Mutations in a nanobody against a Bacteroidota sorting domain protein

The target was a secretion system C-terminal sorting domain-containing protein from Bacteroidota, or possibly one domain of it.

Target sequence: MKLLYKIFLLAMLPLGFMVQDVKAQNVEQQRTLSTSDKKMIAYPIPANSAVYFKISVALRNEAKTVELVNVIGKTVAIQNINADGNDIVFGGLNQLPEGIYIGVMKNTEGKIIQTTKLMIQH

Starting nanobody, numbered sequentially rather than by an antibody scheme: QVQLVETGGGLVQAGGSLRLSCATSGFISDNYKIGWYRQAPGKERELVASIILLDTIYYADSVKGRFTISRDNAKNTISLEMNSLKPDDTAVYYCNIKDLGPSRSDNWGQGTQVTVSS

The predicted pose of the binder on its target:
């Protein structure tokens, strides 16, 4: 009857390791996907004559506009977020003073949902 | 809708320090642009420092390294710490809050005089 005890102990150990590994992988994948899906990125930095905003798919479904805001909080340009998925562009930046600007994304209610900092240099 | 009251101005010798405070009547939202402006006699009002949307900080070149803007949301207070003061810093200093969200409100304090003697 001692052989049955050894077979029983060996069978119990492998199941515990497989279950933990699957759970850990799923949680890590969900966290990584969630944090990477909600971004607005401005480029180039610094910008010269134009700046582009790359907007994640998750934000495009919620977003209405992107505003370009200067250091006194004045909106100097605004663009609607279009359905074609192309990056948002602000041209004609040569006419703006050099310095810090902020891209401000708003939803249909005018609520700020994302921001990104940029620098304009000529 | 936000009421702003500046305090802490006065007369100080060149090289001295002052700390300006701006009491707000309500919570300082993350959607705000917070600014300190100044206006010297015969000159236009100029931006001195700002905090934009929580964490973007700007300083005018004339005050970089000498002035520090901060906020304390628990006390509903905006501050400007001014060190190494110069006669050219003499002005009326104004606190400003601009809502960059839906309300788009733009609120100003009454100003506080700062005078720097040589």
């Amino acid at each position: 009857m001692k052989l049955l005890y050894k077979i029983f102990l060996l069978a119990m150990l492998p199941l515990g390791f497989m279950v933990q590994d699957v759970k850990a992988q799923n949680v890590e994948q969900q966290r990584t996907l969630s944090t990477s899906d909600k971004k607005m990125i401005a480029y180039p930095i610094p910008a010269n004559s134009a700046v582009y905003f790359k907007i994640s798919v998750a934000l495009r479904n919620e977003a209405k506009t992107v505003e370009l805001v200067n250091v006194i909080g004045k909106t100097v340009a605004i663009q609607n977020i279009n359905a074609d998925g192309n990056d948002i562009v602000f041209g004609g930046l040569n006419q703006l003073p050099e310095g810090i600007y902020i891209g401000v994304m708003k939803n249909t209610e005018g609520k700020i949902i994302q921001t990104t900092k940029l620098m304009i240099q000529h | 809708q936000v009421q702003l009251v500046e305090t802490g101005g006065g007369l100080v010798q060149a090289g001295g320090s002052l700390r300006l405070s701006c009491a707000t009547s309500g919570f300082i939202s993350d959607n705000y642009k917070i600014g300190w402006y100044r206006q010297a006699p015969g000159k236009e009002r100029e931006l001195v420092a700002s905090i934009i949307l929580l964490d973007t900080i700007y300083y005018a070149d004339s005050v970089k390294g000498r002035f520090t803007i901060s906020r304390d949301n628990a006390k509903n207070t905006i501050s400007l710490e001014m060190n190494s003061l110069k006669p050219d810093d003499t002005a009326v200093y104004y606190c400003n809050i601009k809502d960059l969200g839906p309300s788009r409100s733009d609120n100003w304090g009454q100003g506080t005089q700062v005078t720097v003697s040589s």

All structures and outcomes were computed rather than measured, with each effect judged by comparing predicted interfaces.

1. The first candidate, S50P+L53G, ranked far worse than the starting design. Binder Ser50 in CDR2 had hydrogen-bonded to the backbone of target Val71, whereas proline, which has no donor, only brushed that residue. Binder Leu53 had rested on target Ile102, but glycine just grazed target Ile112 and Thr115. New hydrogen bonds from binder Asn31 to the target backbone apparently did not compensate, and either mutation could have done the damage.

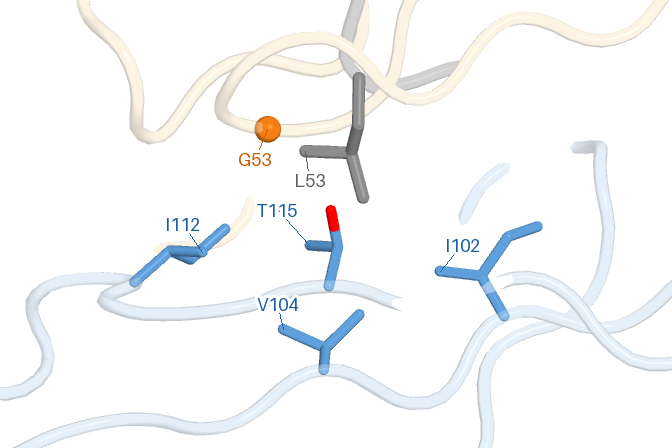
L53G near target Ile102, Val104, Ile112 and Thr115, with the old side chain gray, the new residue orange and the target's residues blue. In every panel, a dashed line is a polar contact in that particular model; some don't hold up in repeat predictions, and the text doesn't count them.

2. Y58I was predicted to weaken binding. Binder Tyr58 in CDR2 had lain against target Val71, and isoleucine kept that contact while also reaching target Ile100. However, the nanobody shifted, gaining some contacts but separating its Leu47 from target Val71 and its Asn31 from target Ile112. A β-branched side chain may have fitted the original arrangement less well than the flat ring.

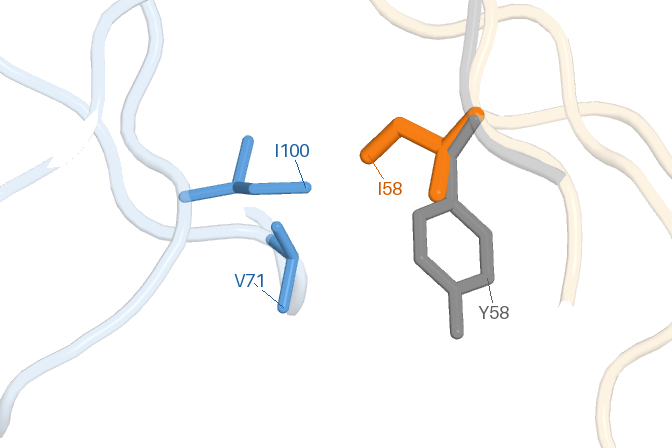
Y58I beside target Val71 and Ile100, with the old binder laid onto the new pose.

3. K33A was favored by the calculation and became the best design so far. Binder Lys33 in CDR1 had leaned on target Ile72 and Gly73, while alanine scarcely reached Gly73. Meanwhile, binder Lys98 moved its hydrogen bond from the backbone of target Gly73 to that of Ile72. Removing a long, charged side chain from this nonpolar spot may have lowered the cost of shedding water, or let Lys98 settle more comfortably.

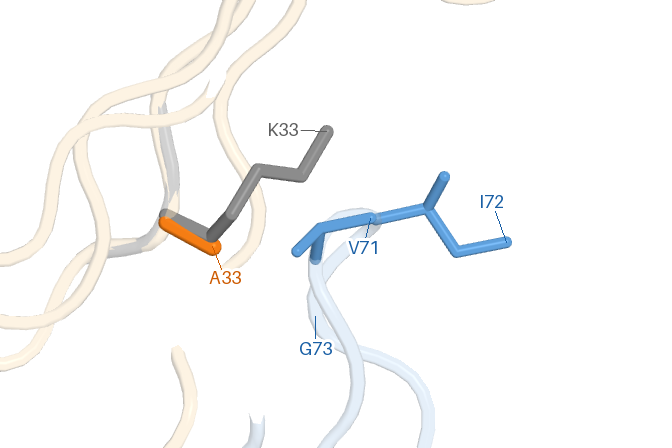
K33A beside target Val71, Ile72 and Gly73.

4. Adding I52R+P102G to the K33A design greatly reduced predicted binding. Binder Ile52 had covered target Val71 and Ile102, and binder Pro102 in CDR3 had sat against the target loop at Gly110 and Lys111. The candidate could not be placed reliably, so its contacts were unknown. A charge on a hydrophobic patch and a more flexible CDR3 were both plausible liabilities.

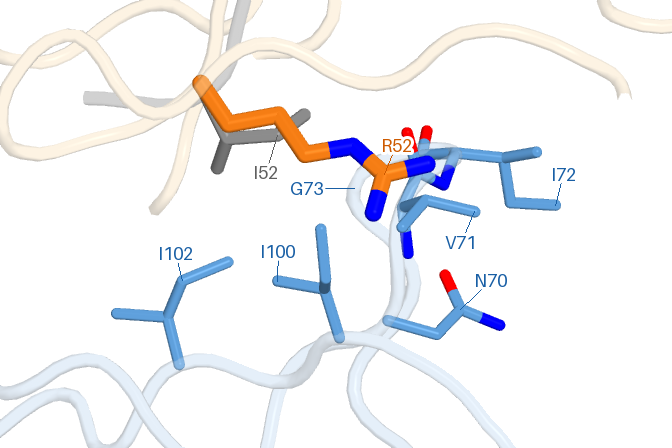
I52R laid onto the earlier design's pose, near target Val71, Ile72, Ile100 and Ile102.

5. With I28L, predicted binding was essentially unchanged, and the mutation was not kept. Neither isoleucine nor leucine at this CDR1 position made a lasting contact with the target, so exchanging the two isomers probably mattered little to the interface.

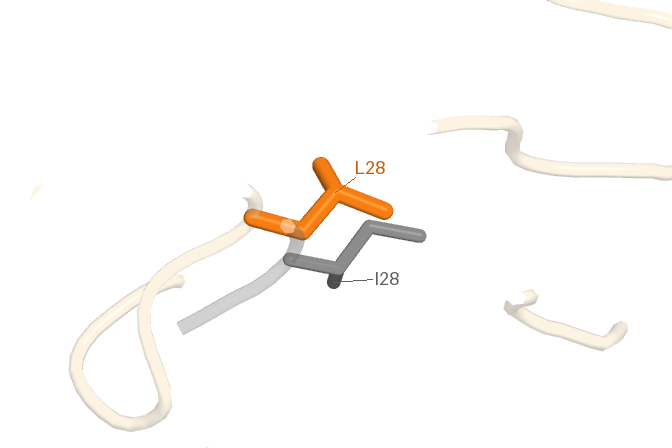
I28L, with no target residue close enough to be drawn.

6. The calculation strongly disfavored K98F. Phenylalanine at this CDR3 position still lay against target Gly73, but it could not replace lysine's hydrogen bond to the backbone of target Ile72. Hydrophobic contacts appeared elsewhere, from binder Leu53 to target Ile102 and from binder Leu100 to target Val69. The result suggested that the polar bond was worth more than the added packing, although the ring's bulk may also have hurt.

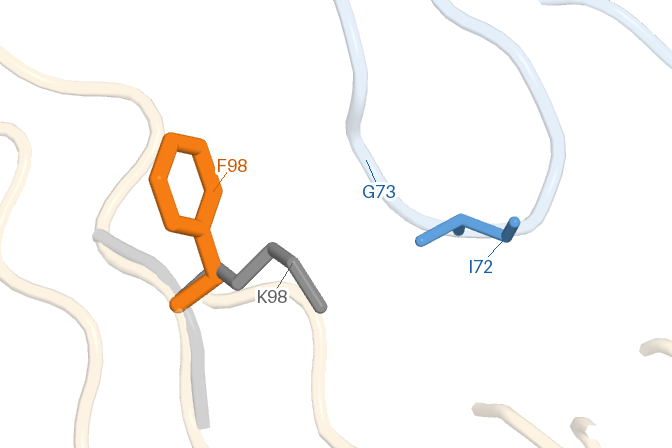
K98F next to target Ile72 and Gly73.

7. I52N+P102Q ranked far below the best design so far. It removed the binder side chains that had met target Val71 and Ile102 on one hand and Gly110 and Lys111 on the other, and no dependable arrangement of the complex emerged. Both replacements were neutral, so added charge could not explain this result. Asparagine may have been too polar for the patch, or CDR3 may have depended on proline's rigidity.

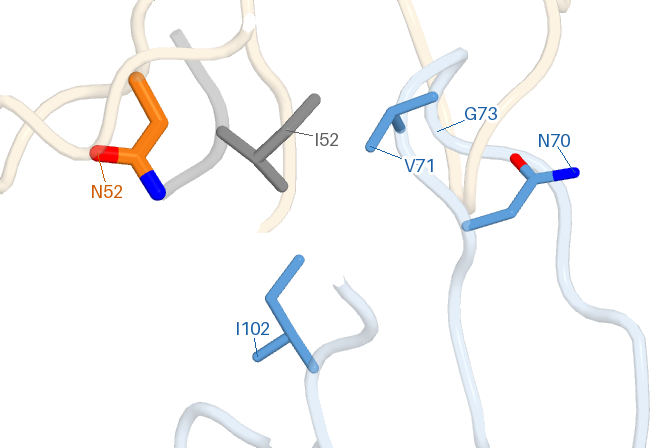
I52N laid onto the earlier design's pose, near target Asn70, Val71, Gly73 and Ile102.

8. Y58L+P102E was predicted to weaken binding severely. The binder gave up the ring that had lain on target Val71 and the proline beside target Gly110 and Lys111, and its position became too uncertain for contacts to be read. Glutamate could in principle pair with target Lys111, but that loop also carries Glu109, which might repel it. The effects of the two mutations could not be separated.

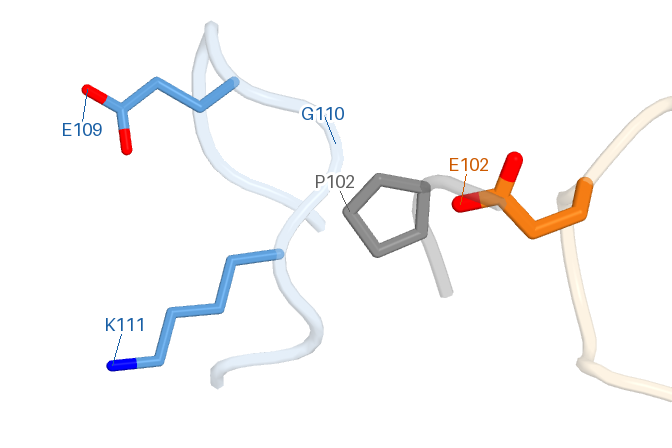
P102E laid onto the earlier design's pose, beside target Glu109, Gly110 and Lys111.

9. I52L+L53P improved predicted binding, and both mutations joined K33A in the best design so far. Binder Leu52 preserved the hydrophobic contacts with target Val71 and Ile102. Binder Leu53 had by then been resting on target Thr115, and proline touched both Thr115 and Ile102. Nearby, binder Leu54 gained contacts with target Thr115 and Thr116, and binder Thr56 with target Ile100. The pair seemed to seat CDR2 more snugly, perhaps helped by proline's restricted backbone, but neither mutation was tested alone.

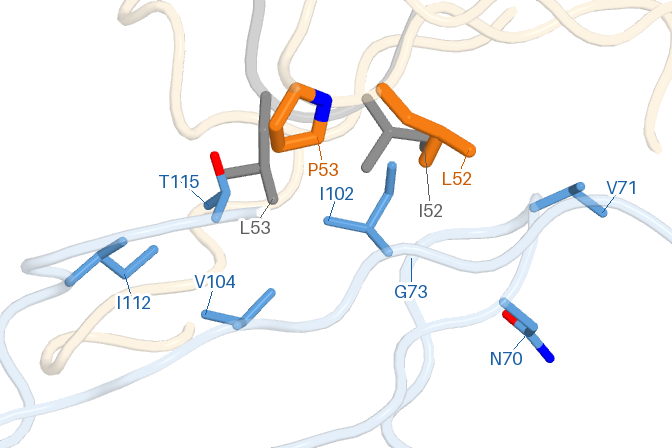
I52L+L53P among target residues including Val71, Ile102, Ile112 and Thr115.

10. L52I+L54D+Y58Q ranked much worse than that new best design. Binder Ile52 still met target Val71 and Ile102, and binder Gln58 still met Val71. Binder Leu54 had stretched along target Thr115, Thr116 and Lys117, whereas aspartate kept Thr115 and hydrogen-bonded to the Lys117 backbone. Binder Thr56 and Leu100 lost touch with target Ile102 and Val69, respectively. Making the binder's surface more polar probably cost more than the new bond returned, though no single mutation could be blamed.

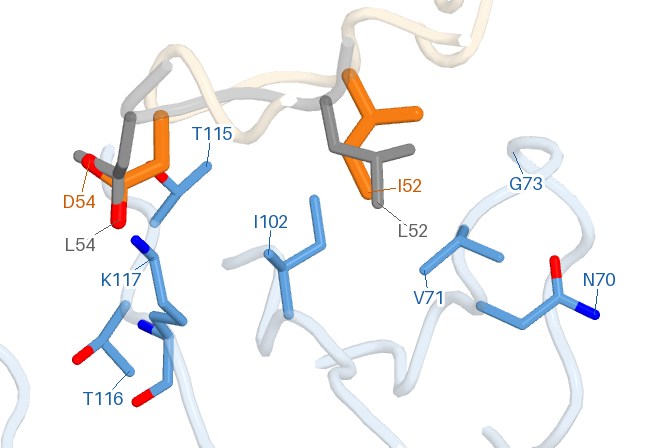
L52I+L54D near target Val71, Ile102, Thr115, Thr116 and Lys117.

11. Predicted binding fell sharply with S50D+K98R. Binder Ser50 and Lys98 had hydrogen-bonded to the target backbone at Val71 and Ile72, and with both replaced the calculation found no trustworthy placement. An aspartate side chain normally cannot donate a hydrogen bond as serine's can, and arginine keeps lysine's charge in a broader group. Either might have fitted poorly against this target loop.

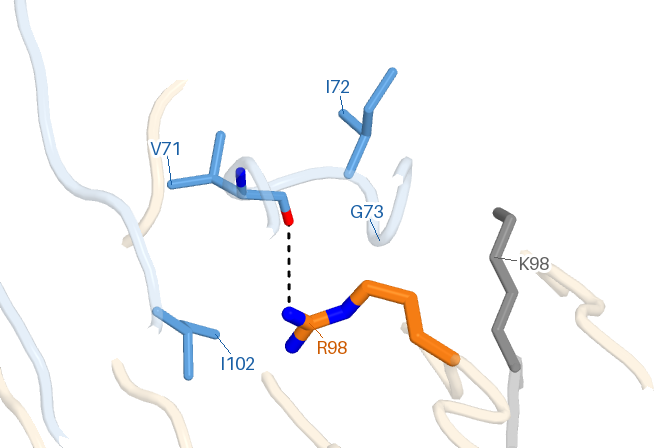
K98R with target Val71, Ile72, Gly73 and Ile102.

12. N31D ranked about level with the best design so far and was not adopted. Aspartate in CDR1 lay against target Ile112 just as the similarly shaped asparagine had, suggesting that charge mattered little there. A hydrogen bond appeared between binder Arg104 and target Thr75 without any evident benefit.

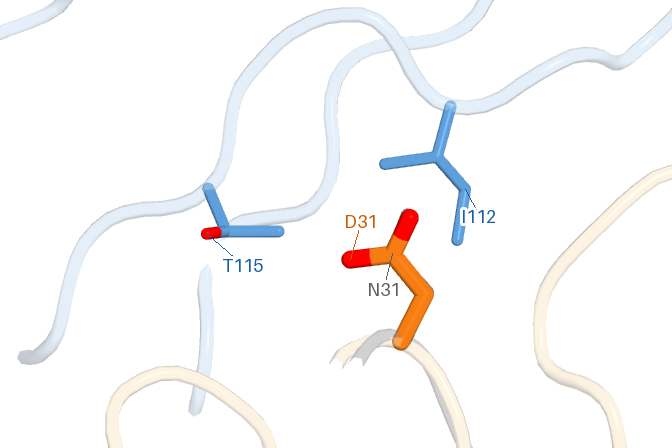
N31D near target Ile112 and Thr115.

13. N31D+Y32F made no appreciable difference to predicted binding, so the best design so far stood. Binder Asp31 again kept the contact with target Ile112. Binder residue 32 did not engage the target consistently as either tyrosine or phenylalanine, which may explain why its hydroxyl was dispensable.

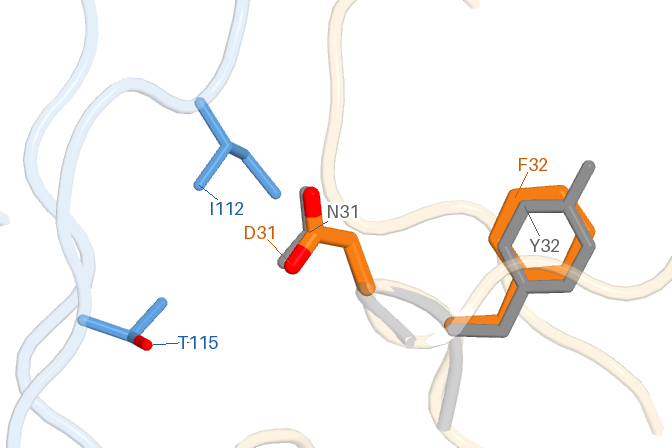
N31D+Y32F with target Ile112 and Thr115.

14. L54F+Y58F+P102G was disfavored by the calculation. The nanobody shifted, and its Phe54 lay along target residues Ile112 to Thr115, where leucine had covered Thr115 to Lys117. Binder Pro53 left target Ile102 and Thr115 for Ile112, and binder Thr56 lost target Ile100. Binder Phe58 stayed on target Val71, but Gly102 did not maintain proline's contacts with target Gly110 and Lys111. The displaced CDR2, the lost CDR3 contact or both may have been responsible.

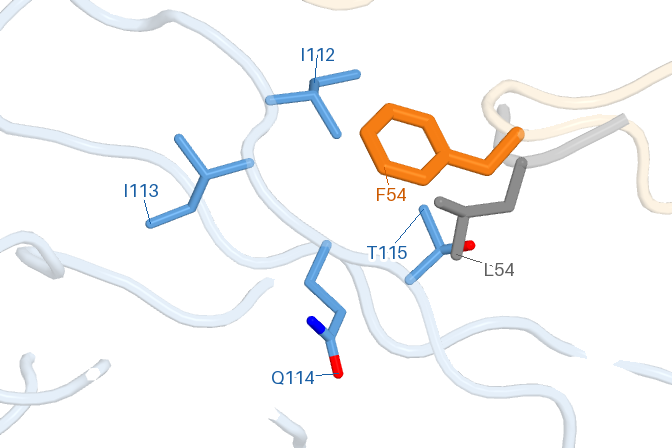
L54F beside target Ile112, Ile113, Gln114 and Thr115, with the old binder laid onto the new pose.

15. N31D+I34V+L54G was predicted to strengthen binding, and all three mutations were carried forward. Binder Asp31 stayed on target Ile112, and binder residue 34 had no persistent target contact before or after. Binder Gly54 only skimmed target Thr115, giving up leucine's packing, and the binder's Pro53, Thr56 and Leu100 lost target Thr115, Ile100 and Val69, respectively. The contacts therefore did not explain the gain. Since N31D alone had been neutral, the other mutations were probably involved, perhaps through an easier CDR2 turn or repacking within the nanobody.

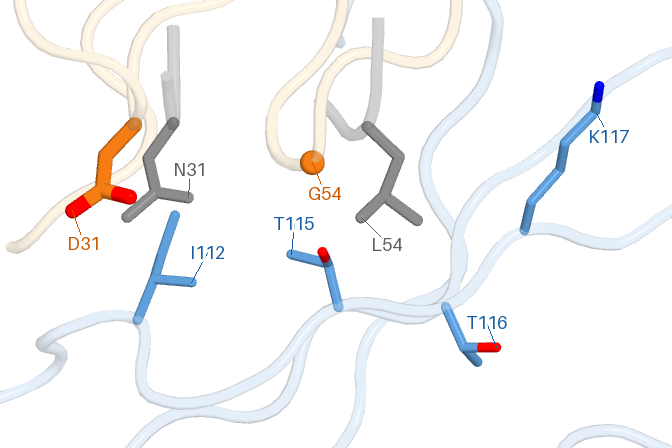
L54G+N31D near target Ile112, Thr115, Thr116 and Lys117.

16. D31S+P53T ranked worse and was not kept. Binder Asp31 had rested on target Ile112, which the shorter serine hardly reached. Binder Pro53 had nestled against target Ile102 and Ile112, while threonine made only glancing contacts with these and with target Val104 and Thr115. Looser coverage of this hydrophobic surface was a likely cause, and both mutations may have contributed.

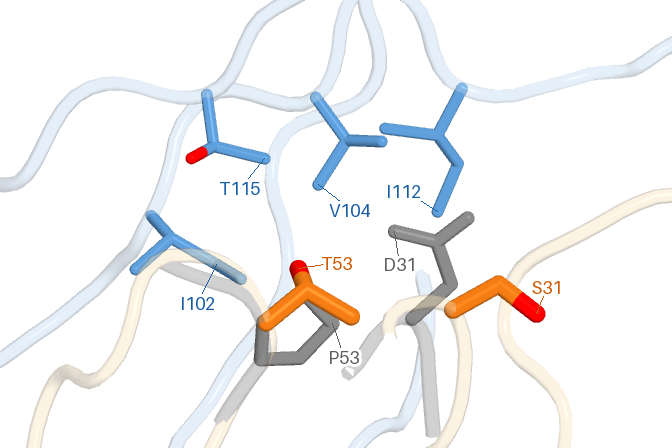
P53T+D31S near target Ile102, Val104, Ile112 and Thr115.

The best design overall was candidate 15, carrying N31D+K33A+I34V+I52L+L53P+L54G. It ranked far better than the starting nanobody, and its interface was predicted with confidence.

Final sequence: QVQLVETGGGLVQAGGSLRLSCATSGFISDDYAVGWYRQAPGKERELVASILPGDTIYYADSVKGRFTISRDNAKNTISLEMNSLKPDDTAVYYCNIKDLGPSRSDNWGQGTQVTVSS

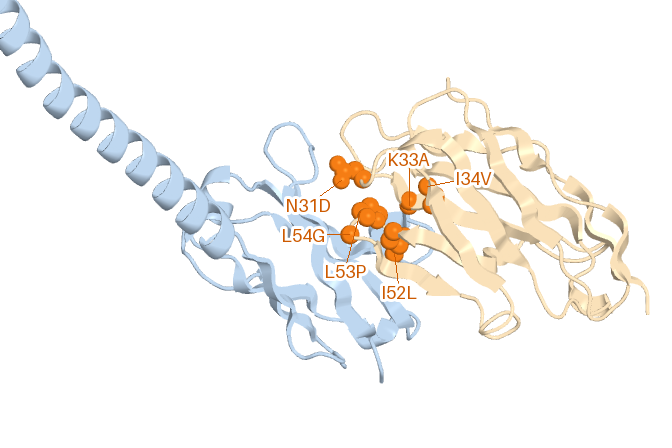
The whole final complex, with the target pale blue, the binder pale orange and the side chains that differ from the start as orange spheres.

Taken together, the predictions favored a binder that covered the target's hydrophobic Val71, Ile72, Ile102 and Ile112 while hydrogen-bonding to its backbone. On the binder, that meant an aliphatic Leu52 over target Val71 and Ile102, a compact Pro53 against target Ile102 and Ile112, and an aromatic Tyr58 on target Val71, supported by the binder's Tyr37, Leu47 and Thr56. Binder Ser50 and Lys98 supplied a short and a long donor to the backbone of target Val71 and Ile72. Binder Pro102 sat on target Gly110 and Lys111, and every candidate that replaced it ranked lower, although always alongside other mutations. A backbone hydrogen bond from binder Leu100 to target Lys106 and a salt bridge from binder Arg104 to target Glu67 completed the modelled interface, but neither position was varied.

The predictions also favored alanine over lysine at binder position 33 and, in combination, glycine at 54, so more contact was not always better. Position 31 accepted asparagine or aspartate. The clearest things to avoid were phenylalanine at 98 and isoleucine at 58, each tested alone. Less directly, the combined mutations argued against polar or charged side chains at 52 and against giving up Ser50, Pro53 or Pro102.